# Mutating a nanobody against an Erwiniaceae DUF2591 domain-containing protein

Target, a DUF2591 domain-containing protein from Erwiniaceae: MQTETVQTDELEGKALEWAVLKAIGGAWPKGAATTWDKAGYLINNLNIFLSSGGHKQMFIAYLDERAPSVGKTLPEAVYRAVVHASIGSWISVPVSILKA

Starting nanobody, numbered sequentially: QVQLQESGGGLVQAGDSLRLSCAASGRTFNINFMGWFRQAPGKEREFVAASFKKNIYADSVKGRFTISRNNAKNTVYLQMNSLKPEDTAVYYCVAIVSPDGDDSYNVNSLSYWGQGTQVTVSS

Backbone model:
Amino acid sequence: MQTETVQTDELEGKALEWAVLKAIGGAWPKGAATTWDKAGYLINNLNIFLSSGGHKQMFIAYLDERAPSVGKTLPEAVYRAVVHASIGSWISVPVSILKA
Amino acid sequence: QVQLQESGGGLVQAGDSLRLSCAASGRTFNINFMGWFRQAPGKEREFVAASFKKNIYADSVKGRFTISRNNAKNTVYLQMNSLKPEDTAVYYCVAIVSPDGDDSYNVNSLSYWGQGTQVTVSS
Repeated sequence: MQTETVQTDELEGKALEWAVLKAIGGAWPKGAATTWDKAGYLINNLNIFLSSGGHKQMFIAYLDERAPSVGKTLPEAVYRAVVHASIGSWISVPVSILKA
Repeated sequence: QVQLQESGGGLVQAGDSLRLSCAASGRTFNINFMGWFRQAPGKEREFVAASFKKNIYADSVKGRFTISRNNAKNTVYLQMNSLKPEDTAVYYCVAIVSPDGDDSYNVNSLSYWGQGTQVTVSS
């Protein structure tokens, strides 16, 4: 399986969804069907704090005293924060996921 | 609402130091997070350092950058030592405010961003 090492802060879309699934141990709870369901699950179960604002509607997500992450949508910021906390600033992603 | 004024950016050589400042004005009550993100050309914004419950640093700057804060002036400082070409970016100040000072909900904080200050590190 070919992989590519990418920065967590550059992950988006399907690659980011893949990465956050790995960060949480491989499974979503039953009933978490949409991106928003999944983000809500993470916020509630990991006590993720959120802020928003600015001209371009930037979202900041952070948990505890860990380094925060930023995203263009609330789920994007939350997913990046979780990947940072569990895996780190760099992650190896299958090339097939990056192409998908 | 909060206004942020950054200063201190510029062009320096690798190994040099710079000190960034960011002053908050306006309704500055309950600023519980002040810090810095940066954005290099073609890349997403990434966290650099923040004054929060404790000082927080991105792994890439630990040991080289130091954040400090003057609460009386609502000003945060970023001392950047041993600068490298990969530190080249626009640096944005961020302040996060809890609307009523008691954050009973983890989704009601507001963030304010500065206009950015350019830091360029030549090799």

All structures and outcomes here are computed predictions, not measurements, and real binding may differ.

## Round 1: Ile96→Leu and Ser109→Ala

In the binder's CDR3, Ile96 touches target Ser51 and Ile60, while Ser109 rests on target Ser51 and pairs backbones with Ser52. Mutating both is predicted to be deleterious, so the starting design remains the baseline. Leu96 trades target Ile60 for Tyr62, and Ala109 makes only a backbone hydrogen bond to Ser51. Either rearrangement could be responsible.

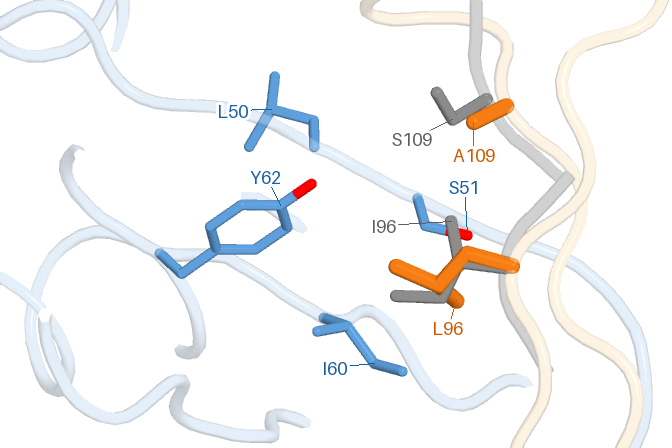
Ile96→Leu and Ser109→Ala, with old side chains gray, new ones orange, and target Leu50, Ser51, Ile60 and Tyr62 blue. Dashes in these pictures mark polar contacts in a single prediction; the description keeps to bonds found in a majority of the models.

## Round 2: Phe33→Trp and Val107→Tyr

Phe33 in CDR1 lies against target Pro68, and Val107 in CDR3 against target Leu50. Predicted affinity is higher, and both mutations are kept. Trp33 retains Pro68, Tyr107 only grazes Leu50, and binder Asn106 gains a hydrogen bond to target Asn47. The larger indole may cover the proline better, though neither mutation is tested alone.

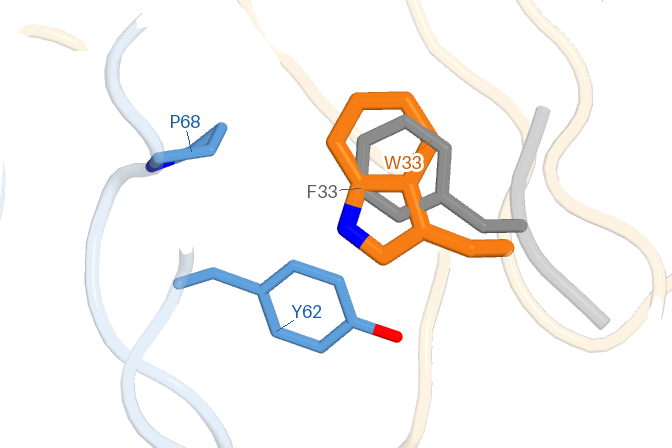
Phe33→Trp beside target Tyr62 and Pro68.

## Round 3: Lys54→Asn and Ile56→Val

In CDR2, Lys54 forms a salt bridge with target Glu65, and Ile56 touches target Glu65 and Ala67. The modelled interaction gets weaker, and the baseline stands. Asn54 offers Glu65 only a hydrogen bond, while Val56 reaches only Ala67. Lost charge pairing, reduced packing or both probably account for this.

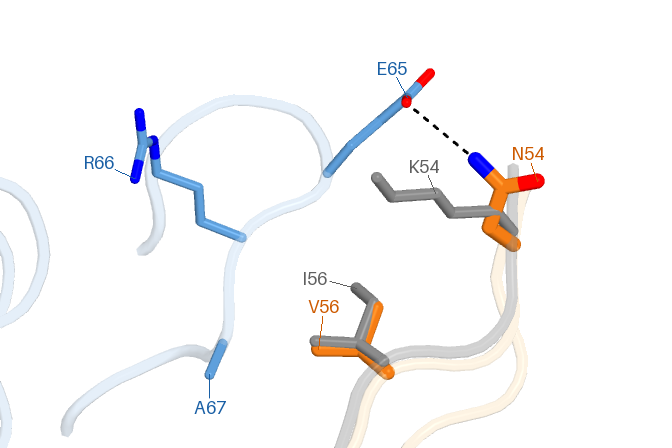
Lys54→Asn and Ile56→Val beside target Glu65, Arg66 and Ala67.

## Round 4: Asn106→Ala and Tyr107→Leu

Binder Asn106 hydrogen-bonds to target Asn47 and Ile48, leans on Phe49 and pairs backbones with Leu50, which binder Tyr107 grazes. The variant is inferior by the score and is dropped. Leu107 settles against Leu50, but Ala106 keeps just a faint contact there. Losing the Phe49 packing and backbone pairing is a plausible cause.

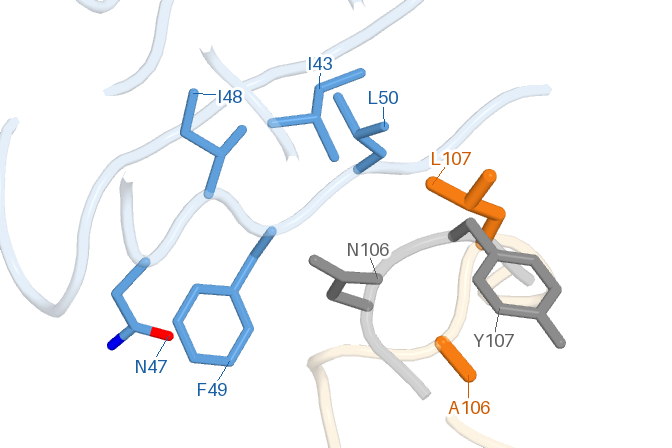
Asn106→Ala and Tyr107→Leu near target Asn47, Ile48, Phe49 and Leu50.

## Round 5: Trp33→Lys and Lys53→Asn

Binder Trp33 covers target Pro68, while Lys53 in CDR2 forms a salt bridge with target Asp64 and touches Glu65. Predicted affinity is far lower, so neither mutation survives. The binder can no longer be placed reliably. Removing an aromatic surface and a salt bridge together may be too costly.

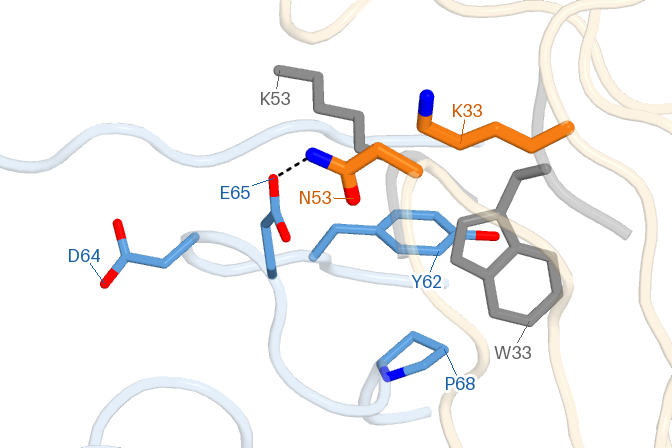
Trp33→Lys and Lys53→Asn with target Tyr62, Asp64, Glu65 and Pro68.

## Round 6: Ser109→Leu and Ser111→Leu

Both CDR3 serines pair backbones with target Ser52, and Ser109 also touches target Ser51. The double mutation is predicted to be strongly deleterious and is discarded. No dependable complex emerges. Branched nonpolar side chains may disturb this hydrogen-bonded pairing along the target strand, at either position.

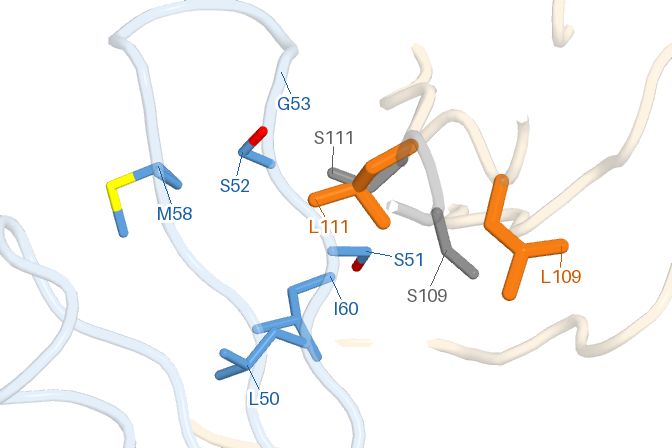
Ser109→Leu and Ser111→Leu, laid onto the baseline's pose, near target Ser51, Ser52 and Gly53.

## Round 7: Phe52→Lys and Tyr105→Asn

Phe52 in CDR2 contacts target Tyr62, Asp64 and Glu65, while Tyr105 in CDR3 skims target Phe49. The modelled interaction gets stronger, making this the baseline. Both new residues hardly reach the target, but binder Trp33 gains a hydrogen bond to Tyr62, and binder Asp103 meets Phe49. Lysine may suit the nearby acidic loop, although its contribution is not isolated.

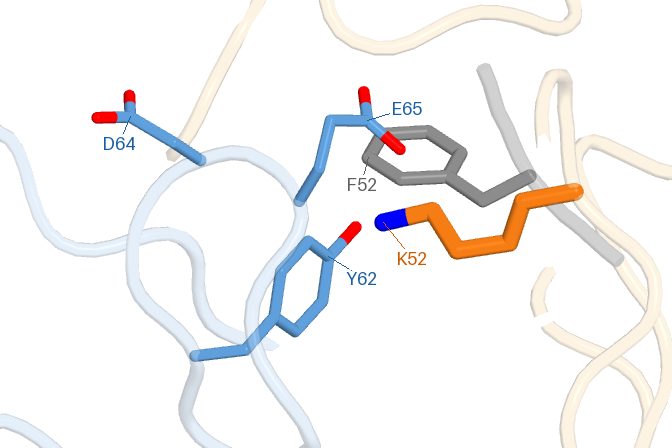
Phe52→Lys beside target Tyr62, Asp64 and Glu65.

## Round 8: Ser111→Asn

Binder Ser111 hydrogen-bonds to the backbone of target Ser52 and Gly53. This mutation is predicted to be beneficial and is carried forward. Asn111 preserves the Ser52 backbone pairing, adds hydrogen bonds to target Ser51 and the Met58 backbone, and nestles against Ser51 and Ile60. Its longer, polar side chain appears to bridge two target strands.

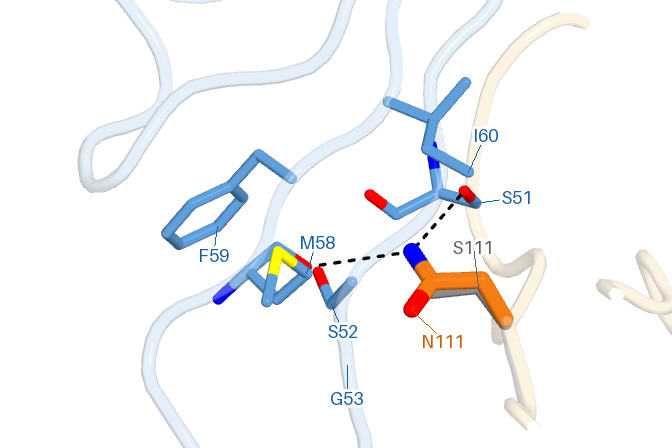
Ser111→Asn among target Ser51, Ser52, Met58 and Ile60.

## Round 9: Asp103→Pro

Asp103 in CDR3 touches target Phe49, hydrogen-bonds to Tyr62 and sits near the like-charged Asp64. With proline, predicted affinity is lower, so aspartate stays. Pro103 loses the hydrogen bond and only brushes Phe49. Those losses may not be the cause, since proline also restricts the shapes a loop can adopt.

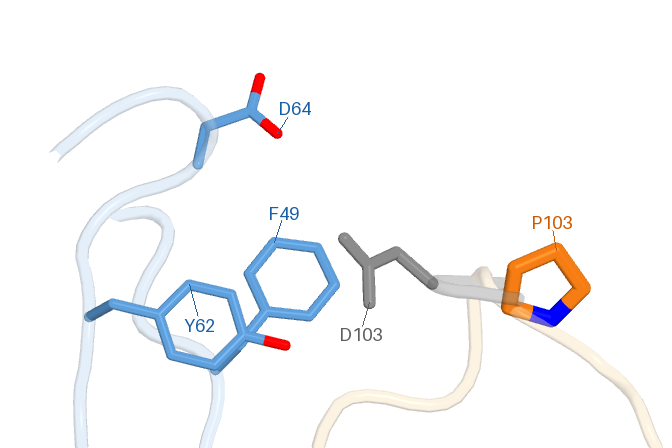
Asp103→Pro near target Phe49, Tyr62 and Asp64.

## Round 10: Ile56→Arg and Leu110→Tyr

Binder Ile56 lies along target Glu65, Arg66 and Ala67, while Leu110 in CDR3 skims target Ser51 and Ser52. By the score, the pair is far inferior and is rejected. Arg56 gains a salt bridge and hydrogen bond with Glu65 but leaves Arg66 and Ala67. Nonpolar packing may matter more here than added charge, though the still peripheral Tyr110 could contribute.

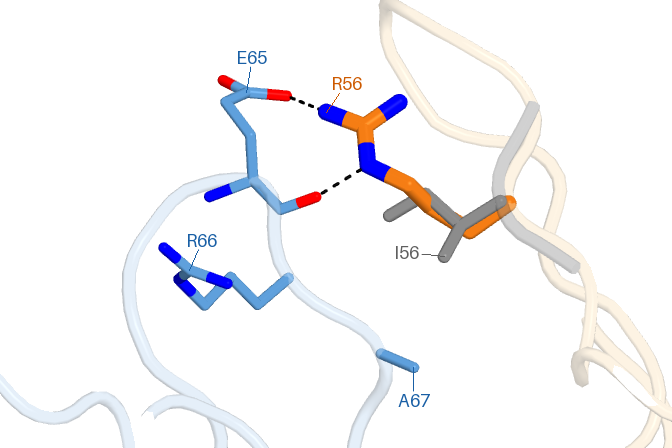
Ile56→Arg beside target Glu65, Arg66 and Ala67.

## Round 11: Ser109→His

Binder Ser109 rests on target Ser51 and pairs backbones with Ser52. Histidine is predicted to be neutral, leaving the baseline unchanged. His109 keeps both contacts, which probably explains the tolerance. Binder Asp103 loses target Phe49 and Tyr62, perhaps offset by new packing against target Ile43, Leu50 and Met58.

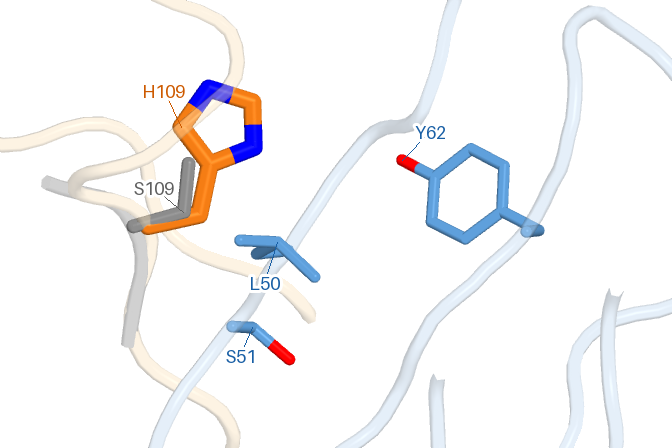
Ser109→His with target Leu50, Ser51 and Tyr62.

## Round 12: Asp59→Tyr

Asp59 in CDR2 scarcely reaches target Ser89. Predicted affinity is about the same, and the mutation is not adopted. Tyr59 finds no consistent partner, suggesting that this position lies outside the working interface.

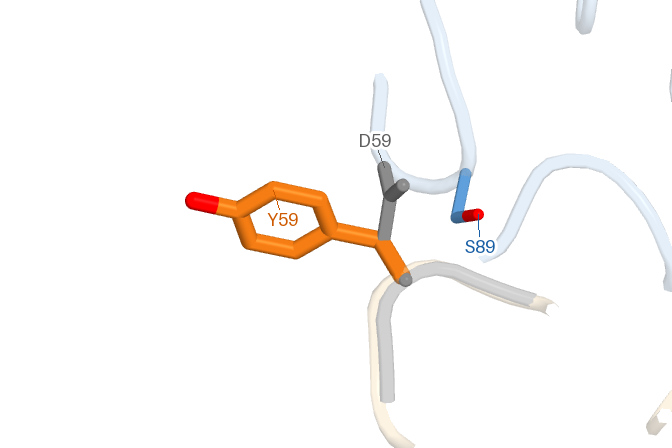
Asp59→Tyr near target Ser89.

## Round 13: Asn106→Glu and Leu110→Phe

Binder Asn106 engages target Asn47 through Leu50, while binder Leu110 lightly touches target Ser51 and Ser52. The modelled interaction is essentially unchanged, and the baseline holds. Phe110 remains peripheral. Glu106 loses the hydrogen bonds to Asn47 and Ile48 but, unlike alanine, keeps the Phe49 packing and Leu50 backbone pairing, so these seem the more important contacts.

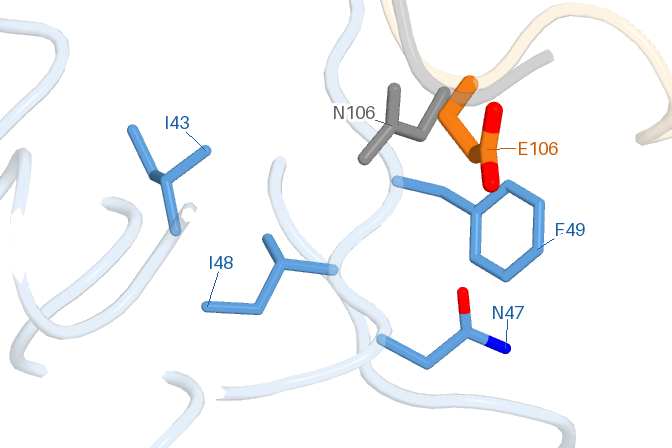
Asn106→Glu beside target Ile43, Asn47, Ile48 and Phe49.

## Round 14: Asp103→Tyr and Asn111→Ile

Binder Asp103 contacts target Phe49 and Tyr62, and binder Asn111 hydrogen-bonds to target Ser51, Ser52 and Met58. The combination is predicted to be severely deleterious and is set aside. It yields no trustworthy binding geometry. Isoleucine cannot replace the amide's hydrogen bonds, a likely cost, though Tyr103 may also interfere.

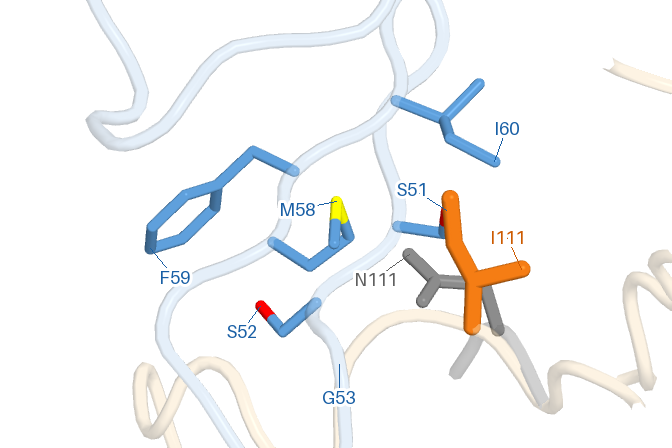
Asn111→Ile, laid onto the baseline's pose, among target Ser51, Ser52, Met58 and Ile60.

## Round 15: Ser109→Gly

Binder Ser109 sits against target Ser51, its backbone bonded to Ser52. Glycine is inferior by the score, so serine remains. Gly109 pairs backbones with both target Leu50 and Ser52 but loses the Ser51 packing, and binder Asp103 and Asn106 slip off target Phe49. Removing the side chain may loosen the loop.

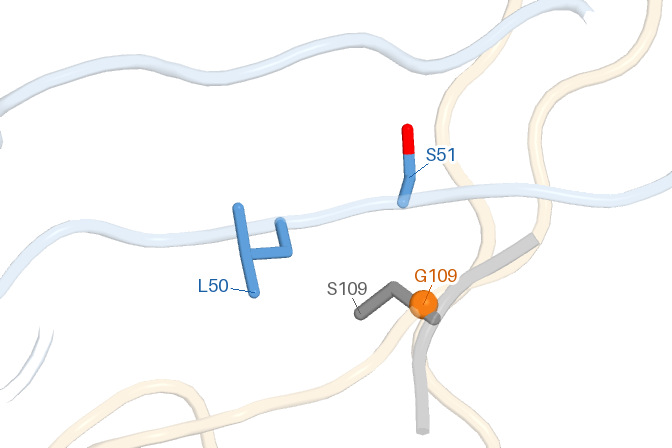
Ser109→Gly beside target Leu50 and Ser51.

## Round 16: Ile96→Leu and Asn111→Ile

Binder Ile96 touches target Ser51, while binder Asn111 links that strand to target Met58 and Ile60. The modelled interaction gets much weaker, and the baseline is retained. The complex is too uncertain to read contacts from. Both variants carrying Ile111 fare very poorly, which points to lost hydrogen bonding, but Leu96 also appeared in an inferior variant.

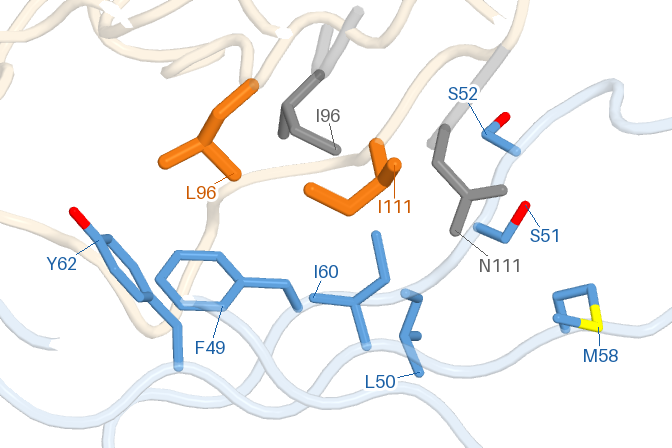
Ile96→Leu and Asn111→Ile with target Ser51, Ser52, Met58 and Ile60.

## The resulting design

The best design carries Phe33→Trp, Phe52→Lys, Tyr105→Asn, Val107→Tyr and Ser111→Asn. Its predicted affinity is far higher than the starting design's, and its interface is modelled with confidence.

Final sequence: QVQLQESGGGLVQAGDSLRLSCAASGRTFNINWMGWFRQAPGKEREFVAASKKKNIYADSVKGRFTISRNNAKNTVYLQMNSLKPEDTAVYYCVAIVSPDGDDSNNYNSLNYWGQGTQVTVSS

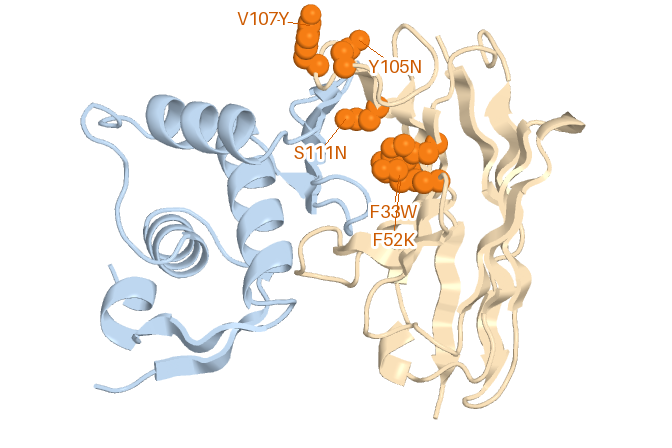
The final complex, with the target pale blue, the binder pale orange and the mutated side chains as orange spheres.

## What this target wants from a binder

The predictions favor a CDR3 that pairs backbones with target Leu50 and Ser52. Asparagine at binder position 111 gives the only gain traced to a single mutation. Position 109 suits serine or histidine, which keep the packing against target Ser51, and position 106 suits asparagine or glutamate, which reach target Phe49.

Along the target loop from Asp64 to Pro68, they favor an aromatic residue at binder position 33, lysines at 52 to 54 near the acidic residues, and isoleucine at 56. Binder framework residues Phe37, Phe47 and Trp113, never mutated here, cover a nonpolar target surface that includes Met58, Ile60, Pro68 and Val70.

The predictions argue against proline at binder position 103 and glycine at 109. On the less certain evidence of paired mutations, they also disfavor nonpolar residues at 111, leucine at 96, alanine at 106, lysine at 33, asparagine at 53 or 54, and valine or arginine at 56.